Side-chain swaps in an antibody modelled against the PYRAB09690 HTH domain

The target was the AsnC-type helix-turn-helix (HTH) domain of PYRAB09690, an uncharacterized transcriptional regulator from Pyrococcus abyssi: LDDLDRAILKLLKKDARLTIAEISNQLKKPESTVHFRIKKLQERGIIEKYTIIVGEPIKPRKLALV

The starting binder was an antibody Fv with a heavy chain (HC) and a light chain (LC): VH: QVQLVQSGAEVKKPGSSVKVSCKASGYSITTSIIEWVRQAPGQGLEWMGIILFIIDYTDYNQRFKGRVTITADESTSTAYMELSSLRSEDTAVYYCARSDPHNLRALDLWGQGTLVTVSS VL: DIVMTQTPLSLSVTPGQPASISCRSSQSLLDSNGKTYLHWYLQKPGQSPQLLIYEASNRFSGVPDRFSGSGSGTDFTLKISRVEAEDVGVYYCMQSYDLPYTFGQGTKLEIK

Modelled complex:
Amino acid sequence: LDDLDRAILKLLKKDARLTIAEISNQLKKPESTVHFRIKKLQERGIIEKYTIIVGEPIKPRKLALV
Amino acid sequence: QVQLVQSGAEVKKPGSSVKVSCKASGYSITTSIIEWVRQAPGQGLEWMGIILFIIDYTDYNQRFKGRVTITADESTSTAYMELSSLRSEDTAVYYCARSDPHNLRALDLWGQGTLVTVSS
Amino acid sequence: DIVMTQTPLSLSVTPGQPASISCRSSQSLLDSNGKTYLHWYLQKPGQSPQLLIYEASNRFSGVPDRFSGSGSGTDFTLKISRVEAEDVGVYYCMQSYDLPYTFGQGTKLEIK
């Protein structure tokens, strides 16, 4: 991986909702370059999937079971 | 109000280094991109490099390869440009400037400039 | 690196007359998003550069409407419909399509 690939990965790790346009504007690279790099990272399995981390509501369910 | 305030003028000898500071006032540099541009006396503008603080990303103009280091200090909202192995050709006004990470790639806010004079 | 070429390098203009400055890039500055990453700056005597026009044709905040930008791809023009004394300085085009950013040589505008 070169420096551009690593920068793209760092941005997506901080906010996976970043669009190609937003990454392009931050790294000052053409959108076609960013799009191509992301596709290559996906094809190589470096980017496996996008997901979310689900928090729990603060509820005292344990008290109801006792 | 938003501004970039640079350190004062410097006189340096050939072979030494200079470190120019650029303090963001009215916002934190951690949310923006700082770029450095220089202008030799009577000459045009030359882009030197960029720092994107949030991911510790820098990129440099290859003309300065190995001589330029751009850093930032979040706690003081200050960016720095260090140019080493100074030559007389490095006599110039050094500017820091801001670009918007979201929409605008233009340099919309410029520091006042720092004159660096390299002479024996 | 993308080479930016400005013409003319110097202009002398009678107040109230129009002025036109050309900028040509060595490759297209049009990105797939439809934006053209060409910008114009004015550096007044003793001052830092200031943004006039962004993305080829958009006036930056506070810029008088006598300034206009046009062009696409590789050929760009800055026009001043009626030059005023305060317009004196050096005009630069700049591309931000790809790093390193590069500037034209500058066009010095003077009042005669």

Residues are numbered sequentially along each chain, not by an antibody scheme, and those without HC or LC belong to the target. All structures and binding outcomes here came from computational prediction, and none was measured.

The site included a helical face bearing Ala7, Lys10, Leu11 and Lys14, a helix end from Ser24 to Leu27, and a loop of Lys28, Lys29 and Pro30 leading to Glu31. CDR-H2 covered the helical face, CDR-H3 met the helix end, and the LC lay along the loop. Each candidate was made from the best design so far, called the working design, and compared with it.

The first candidate carried HC Asn103Gly in CDR-H3, where the asparagine only grazed Asn25. Computed binding was about the same, and the swap was not kept. Glycine also grazed Asn25, while HC His102 and HC Arg105 lost their hydrogen bonds to it. The asparagine side chain apparently contributed little.

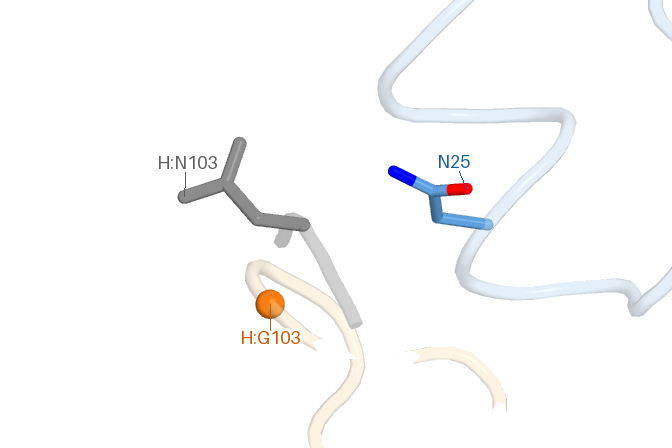
HC Asn103Gly is shown beside Asn25, with the old side chain in gray, the new residue in orange and the target in blue. Only one of the repeated predictions is pictured each time, with dashes for its possible hydrogen bonds; the text goes by what most predictions agree on, which may be fewer bonds.

HC Pro101Leu replaced a CDR-H3 proline that rested against Gln26. The swap was predicted to be harmless but no help, so the working design stood. Leucine met the same glutamine, suggesting that this contact did not require the proline ring.

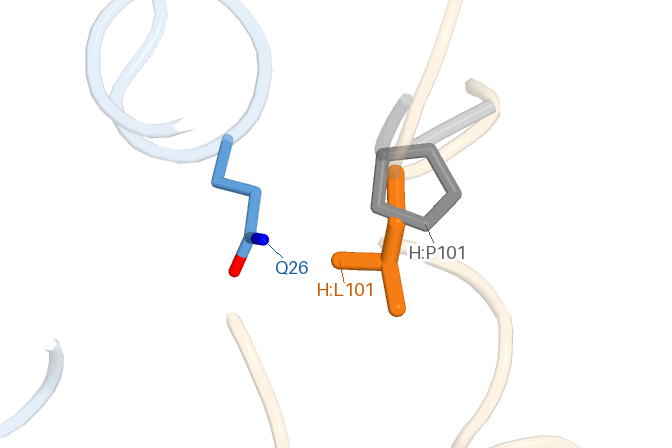
HC Pro101Leu is shown with target Gln26.

HC Tyr57Lys + LC Asp98Glu changed a CDR-H2 tyrosine lying against Ala7 and Leu27, and a CDR-L3 aspartate that formed a salt bridge with Lys29 and touched Pro30. Predicted binding was far weaker, and the pair was dropped. The binder could no longer be placed reliably. A charge on a nonpolar patch or an overlong acid might have been responsible, but the two were not separated.

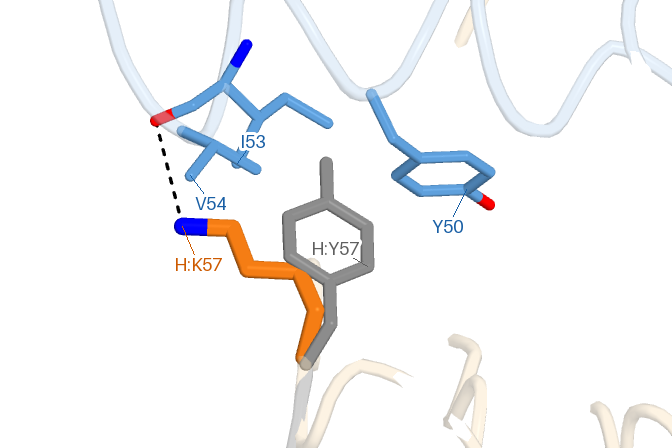
HC Tyr57Lys is shown with target Tyr50, Ile53 and Val54, the old binder overlaid on the new pose.

LC Tyr101Leu exchanged a CDR-L3 ring that leaned on Lys28. The modelled interaction got stronger, and this became the working design. Leucine made no steady target contact, but Lys28 gained a salt bridge with HC Glu35 and a backbone-to-backbone hydrogen bond with LC Leu99. Removing the ring probably let the lysine settle against better partners, so a swap could matter through its neighbours.

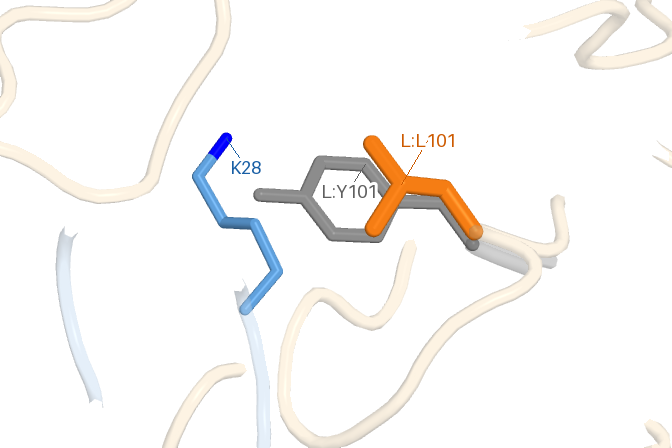
LC Tyr101Leu is shown with target Lys28.

HC Ile34Leu + HC His102Ser altered a CDR-H1 residue with no lasting target contact and a CDR-H3 histidine that brushed Asn25 and Gln26. Computed binding hardly moved, and neither swap was retained. Neither new residue engaged the target consistently, which fitted a minor role for both side chains.

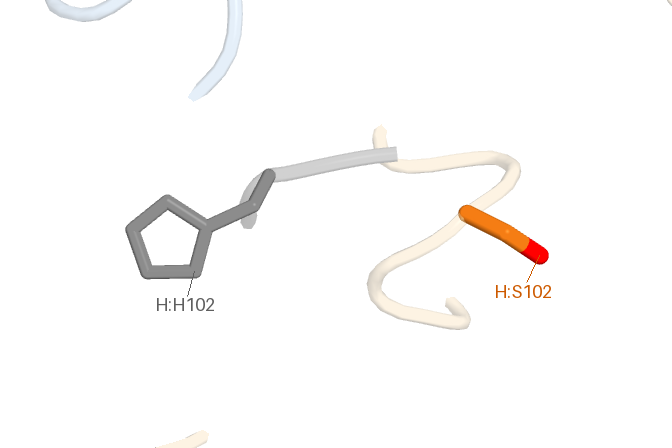
HC His102Ser is shown with the old binder overlaid on the new pose and no target residue near enough to draw.

HC Ile50Trp + LC Leu99Glu involved a CDR-H2 isoleucine in light contact with Gln26 and Lys28, and the CDR-L3 leucine that held Lys28 through packing and its backbone. The modelled interface deteriorated sharply, and the candidate was discarded. No dependable pose emerged. Tryptophan may have crowded the space around Lys28, or glutamate may have removed useful nonpolar packing.

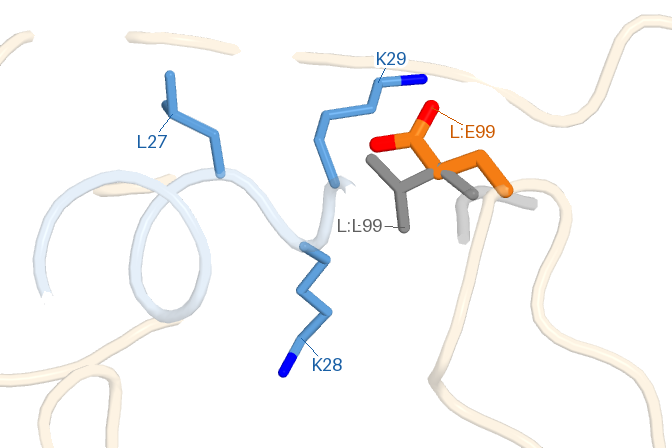
LC Leu99Glu is shown with target Leu27, Lys28 and Lys29.

HC Pro101Leu + HC Asn103Gly combined two earlier swaps. The proline still lay against Gln26, while the asparagine now had no steady contact. Computed binding went up, and both were carried forward. Leucine met Gln26 and glycine skimmed Asn25, so the contacts did not explain the gain. A more flexible CDR-H3 may have fitted better, although each swap alone had been neutral before LC Tyr101Leu, and either the pairing or that new background could have mattered.

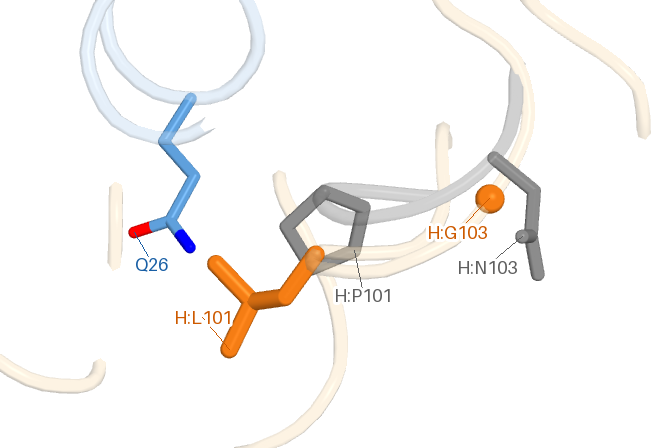
HC Pro101Leu + HC Asn103Gly is shown with target Gln26.

HC Tyr57Trp revisited the ring covering Ala7 and Leu27. Predicted binding was slightly stronger, and the swap joined the working design. Tryptophan kept both contacts and added a hydrogen bond to Asp3, although HC Ile55 lost its backbone hydrogen bond to Lys10. The indole plausibly suited this spot by offering a broad nonpolar face with a donor at its edge.

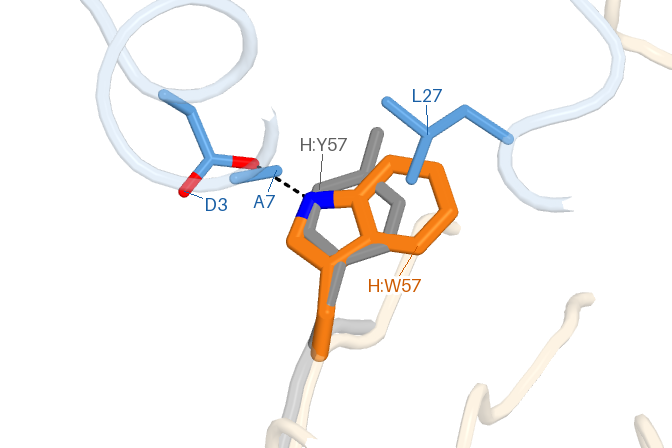
HC Tyr57Trp is shown with target Asp3, Ala7 and Leu27.

LC Asp31Lys reversed a charge in CDR-L1. The aspartate sat against Pro30 and Glu31, hydrogen bonding to the Glu31 backbone while close to its negative side chain. Computed binding went down steeply, and the swap was rejected. The resulting pose was too uncertain to interpret. The short side chain's fit and backbone bond were probably worth more than relief of the charge repulsion.

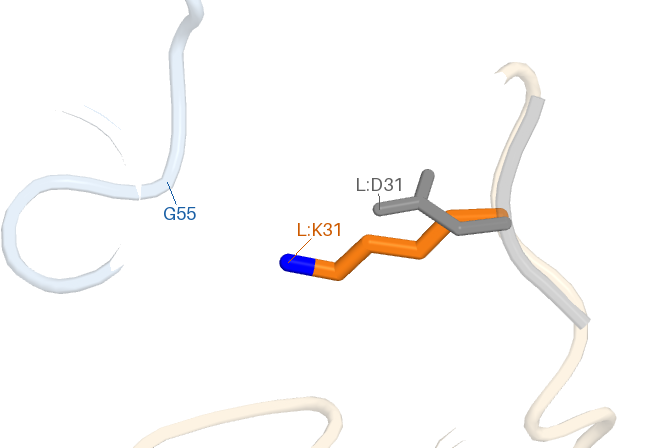
LC Asp31Lys is shown with target Gly55, the old binder overlaid on the new pose.

HC Ile55Trp + HC Arg105His changed the CDR-H2 isoleucine nestled among Ala7, Lys10, Leu11 and Lys14, together with a CDR-H3 arginine. That arginine hydrogen bonded to Ser24 and the Lys29 backbone, and lay along Asn25 and Lys28. The pair was predicted to be very harmful and was set aside. No trustworthy arrangement was found. Histidine likely lacked arginine's reach, and tryptophan may have been too bulky, but neither was tested alone.

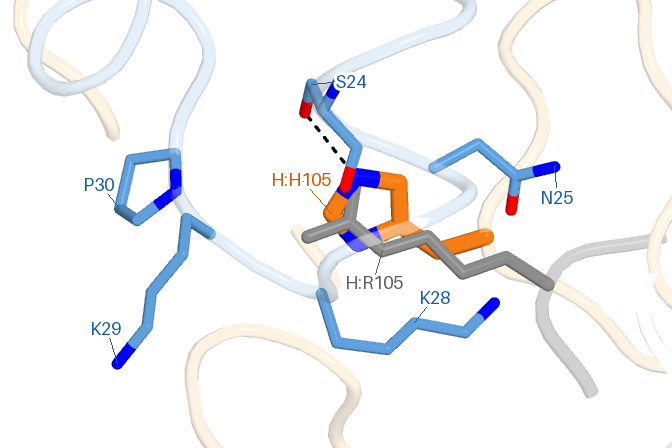
HC Arg105His is shown with target Ser24, Asn25, Lys28, Lys29 and Pro30.

LC Asp31Arg again replaced the aspartate beside Pro30 and Glu31. The modelled interaction got far weaker, so aspartate stayed. As with lysine, the binder had no reliable placement, supporting the inference that a long, positive side chain fitted poorly here despite the nearby acid.

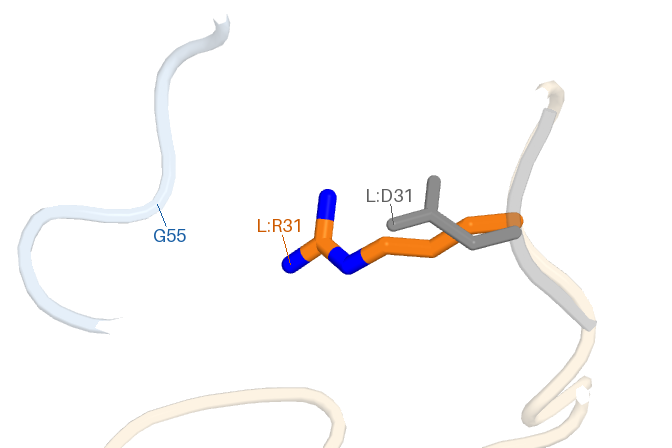
LC Asp31Arg is shown with target Gly55, the old binder overlaid on the new pose.

HC Leu101Thr put a smaller, polar residue where leucine contacted Gln26. Predicted binding was essentially unchanged, and leucine remained. Threonine preserved that contact and added a backbone hydrogen bond to Asn25, while HC Leu52 lost touch with Gln26. The position seemed to accept several shapes.

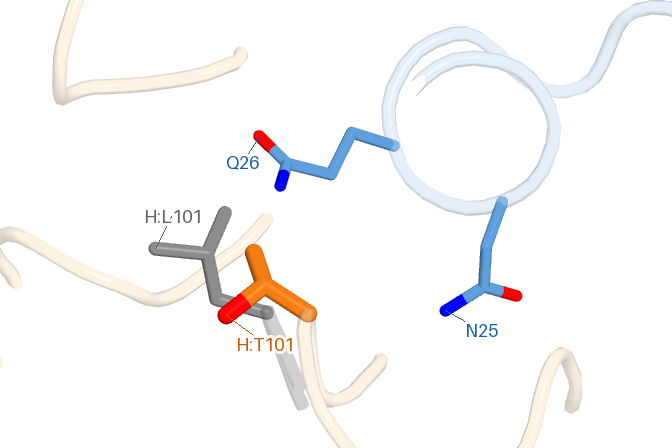
HC Leu101Thr is shown with target Asn25 and Gln26.

HC Leu101Asn + LC Ser32Lys changed the same leucine on Gln26 and a CDR-L1 serine that hydrogen bonded to Glu31. The modelled interface deteriorated, and the pair was not adopted. Asparagine still lay against Gln26, but lysine only brushed Glu31 and Ser32 of the target. Losing the serine's hydrogen bond was a plausible cause, though the asparagine could have contributed.

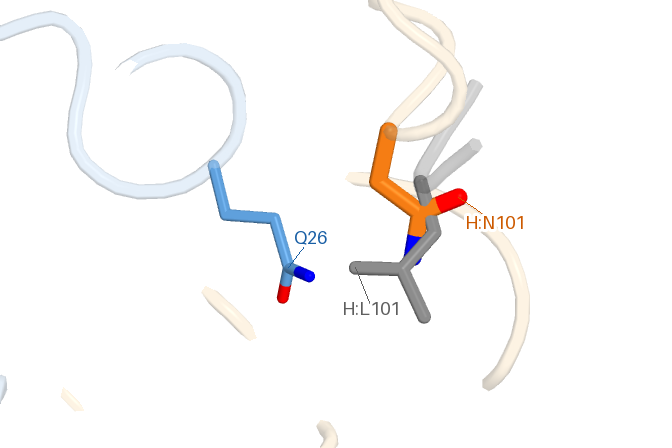
HC Leu101Asn is shown with target Gln26.

HC Ile55Val shortened the side chain touching Ala7, Lys10, Leu11 and Lys14. Computed binding held about level, and isoleucine was retained. Valine reached only Lys10 and Leu11, but HC Ile54 picked up Lys14, and Asp3 traded its hydrogen bond with HC Trp57 for a salt bridge with HC Lys65. These adjustments may have offset the lost packing.

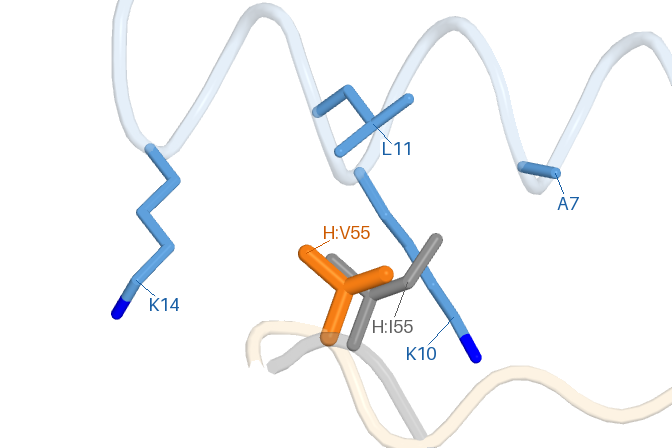
HC Ile55Val is shown with target Ala7, Lys10, Leu11 and Lys14.

The best design overall carried HC Tyr57Trp + HC Pro101Leu + HC Asn103Gly + LC Tyr101Leu, and its predicted binding was far stronger than at the start: VH: QVQLVQSGAEVKKPGSSVKVSCKASGYSITTSIIEWVRQAPGQGLEWMGIILFIIDWTDYNQRFKGRVTITADESTSTAYMELSSLRSEDTAVYYCARSDLHGLRALDLWGQGTLVTVSS VL: DIVMTQTPLSLSVTPGQPASISCRSSQSLLDSNGKTYLHWYLQKPGQSPQLLIYEASNRFSGVPDRFSGSGSGTDFTLKISRVEAEDVGVYYCMQSYDLPLTFGQGTKLEIK

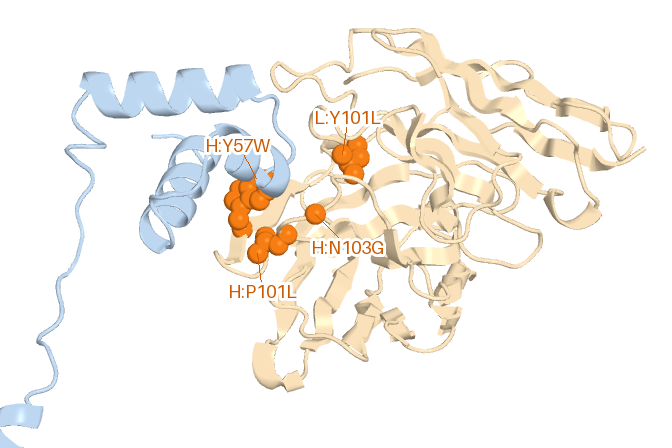
The whole final complex is shown with the target in pale blue, the binder in pale orange and the side chains that differ from the start as orange spheres.

The predictions favored a binder that surrounded Lys28, with an acid at HC 35, a hydroxyl at HC 99, leucine at LC 99, and leucine rather than tyrosine at LC 101. On the helical face they favored a branched aliphatic residue at HC 55 and an aromatic one at HC 57, with tryptophan slightly ahead. At the helix end, the favored CDR-H3 paired leucine or threonine at HC 101 with glycine at HC 103 and kept the long reach of HC Arg105. Short polar side chains at LC 31 to 33 met Glu31, while LC Asp98 paired with Lys29.

The clearest thing to avoid was a long, positive residue at LC 31. Lysine at HC 57 or LC 32, tryptophan at HC 50 or 55, asparagine at HC 101, histidine at HC 105 and glutamate at LC 98 or 99 were also suspect, though each appeared only within a pair that weakened predicted binding.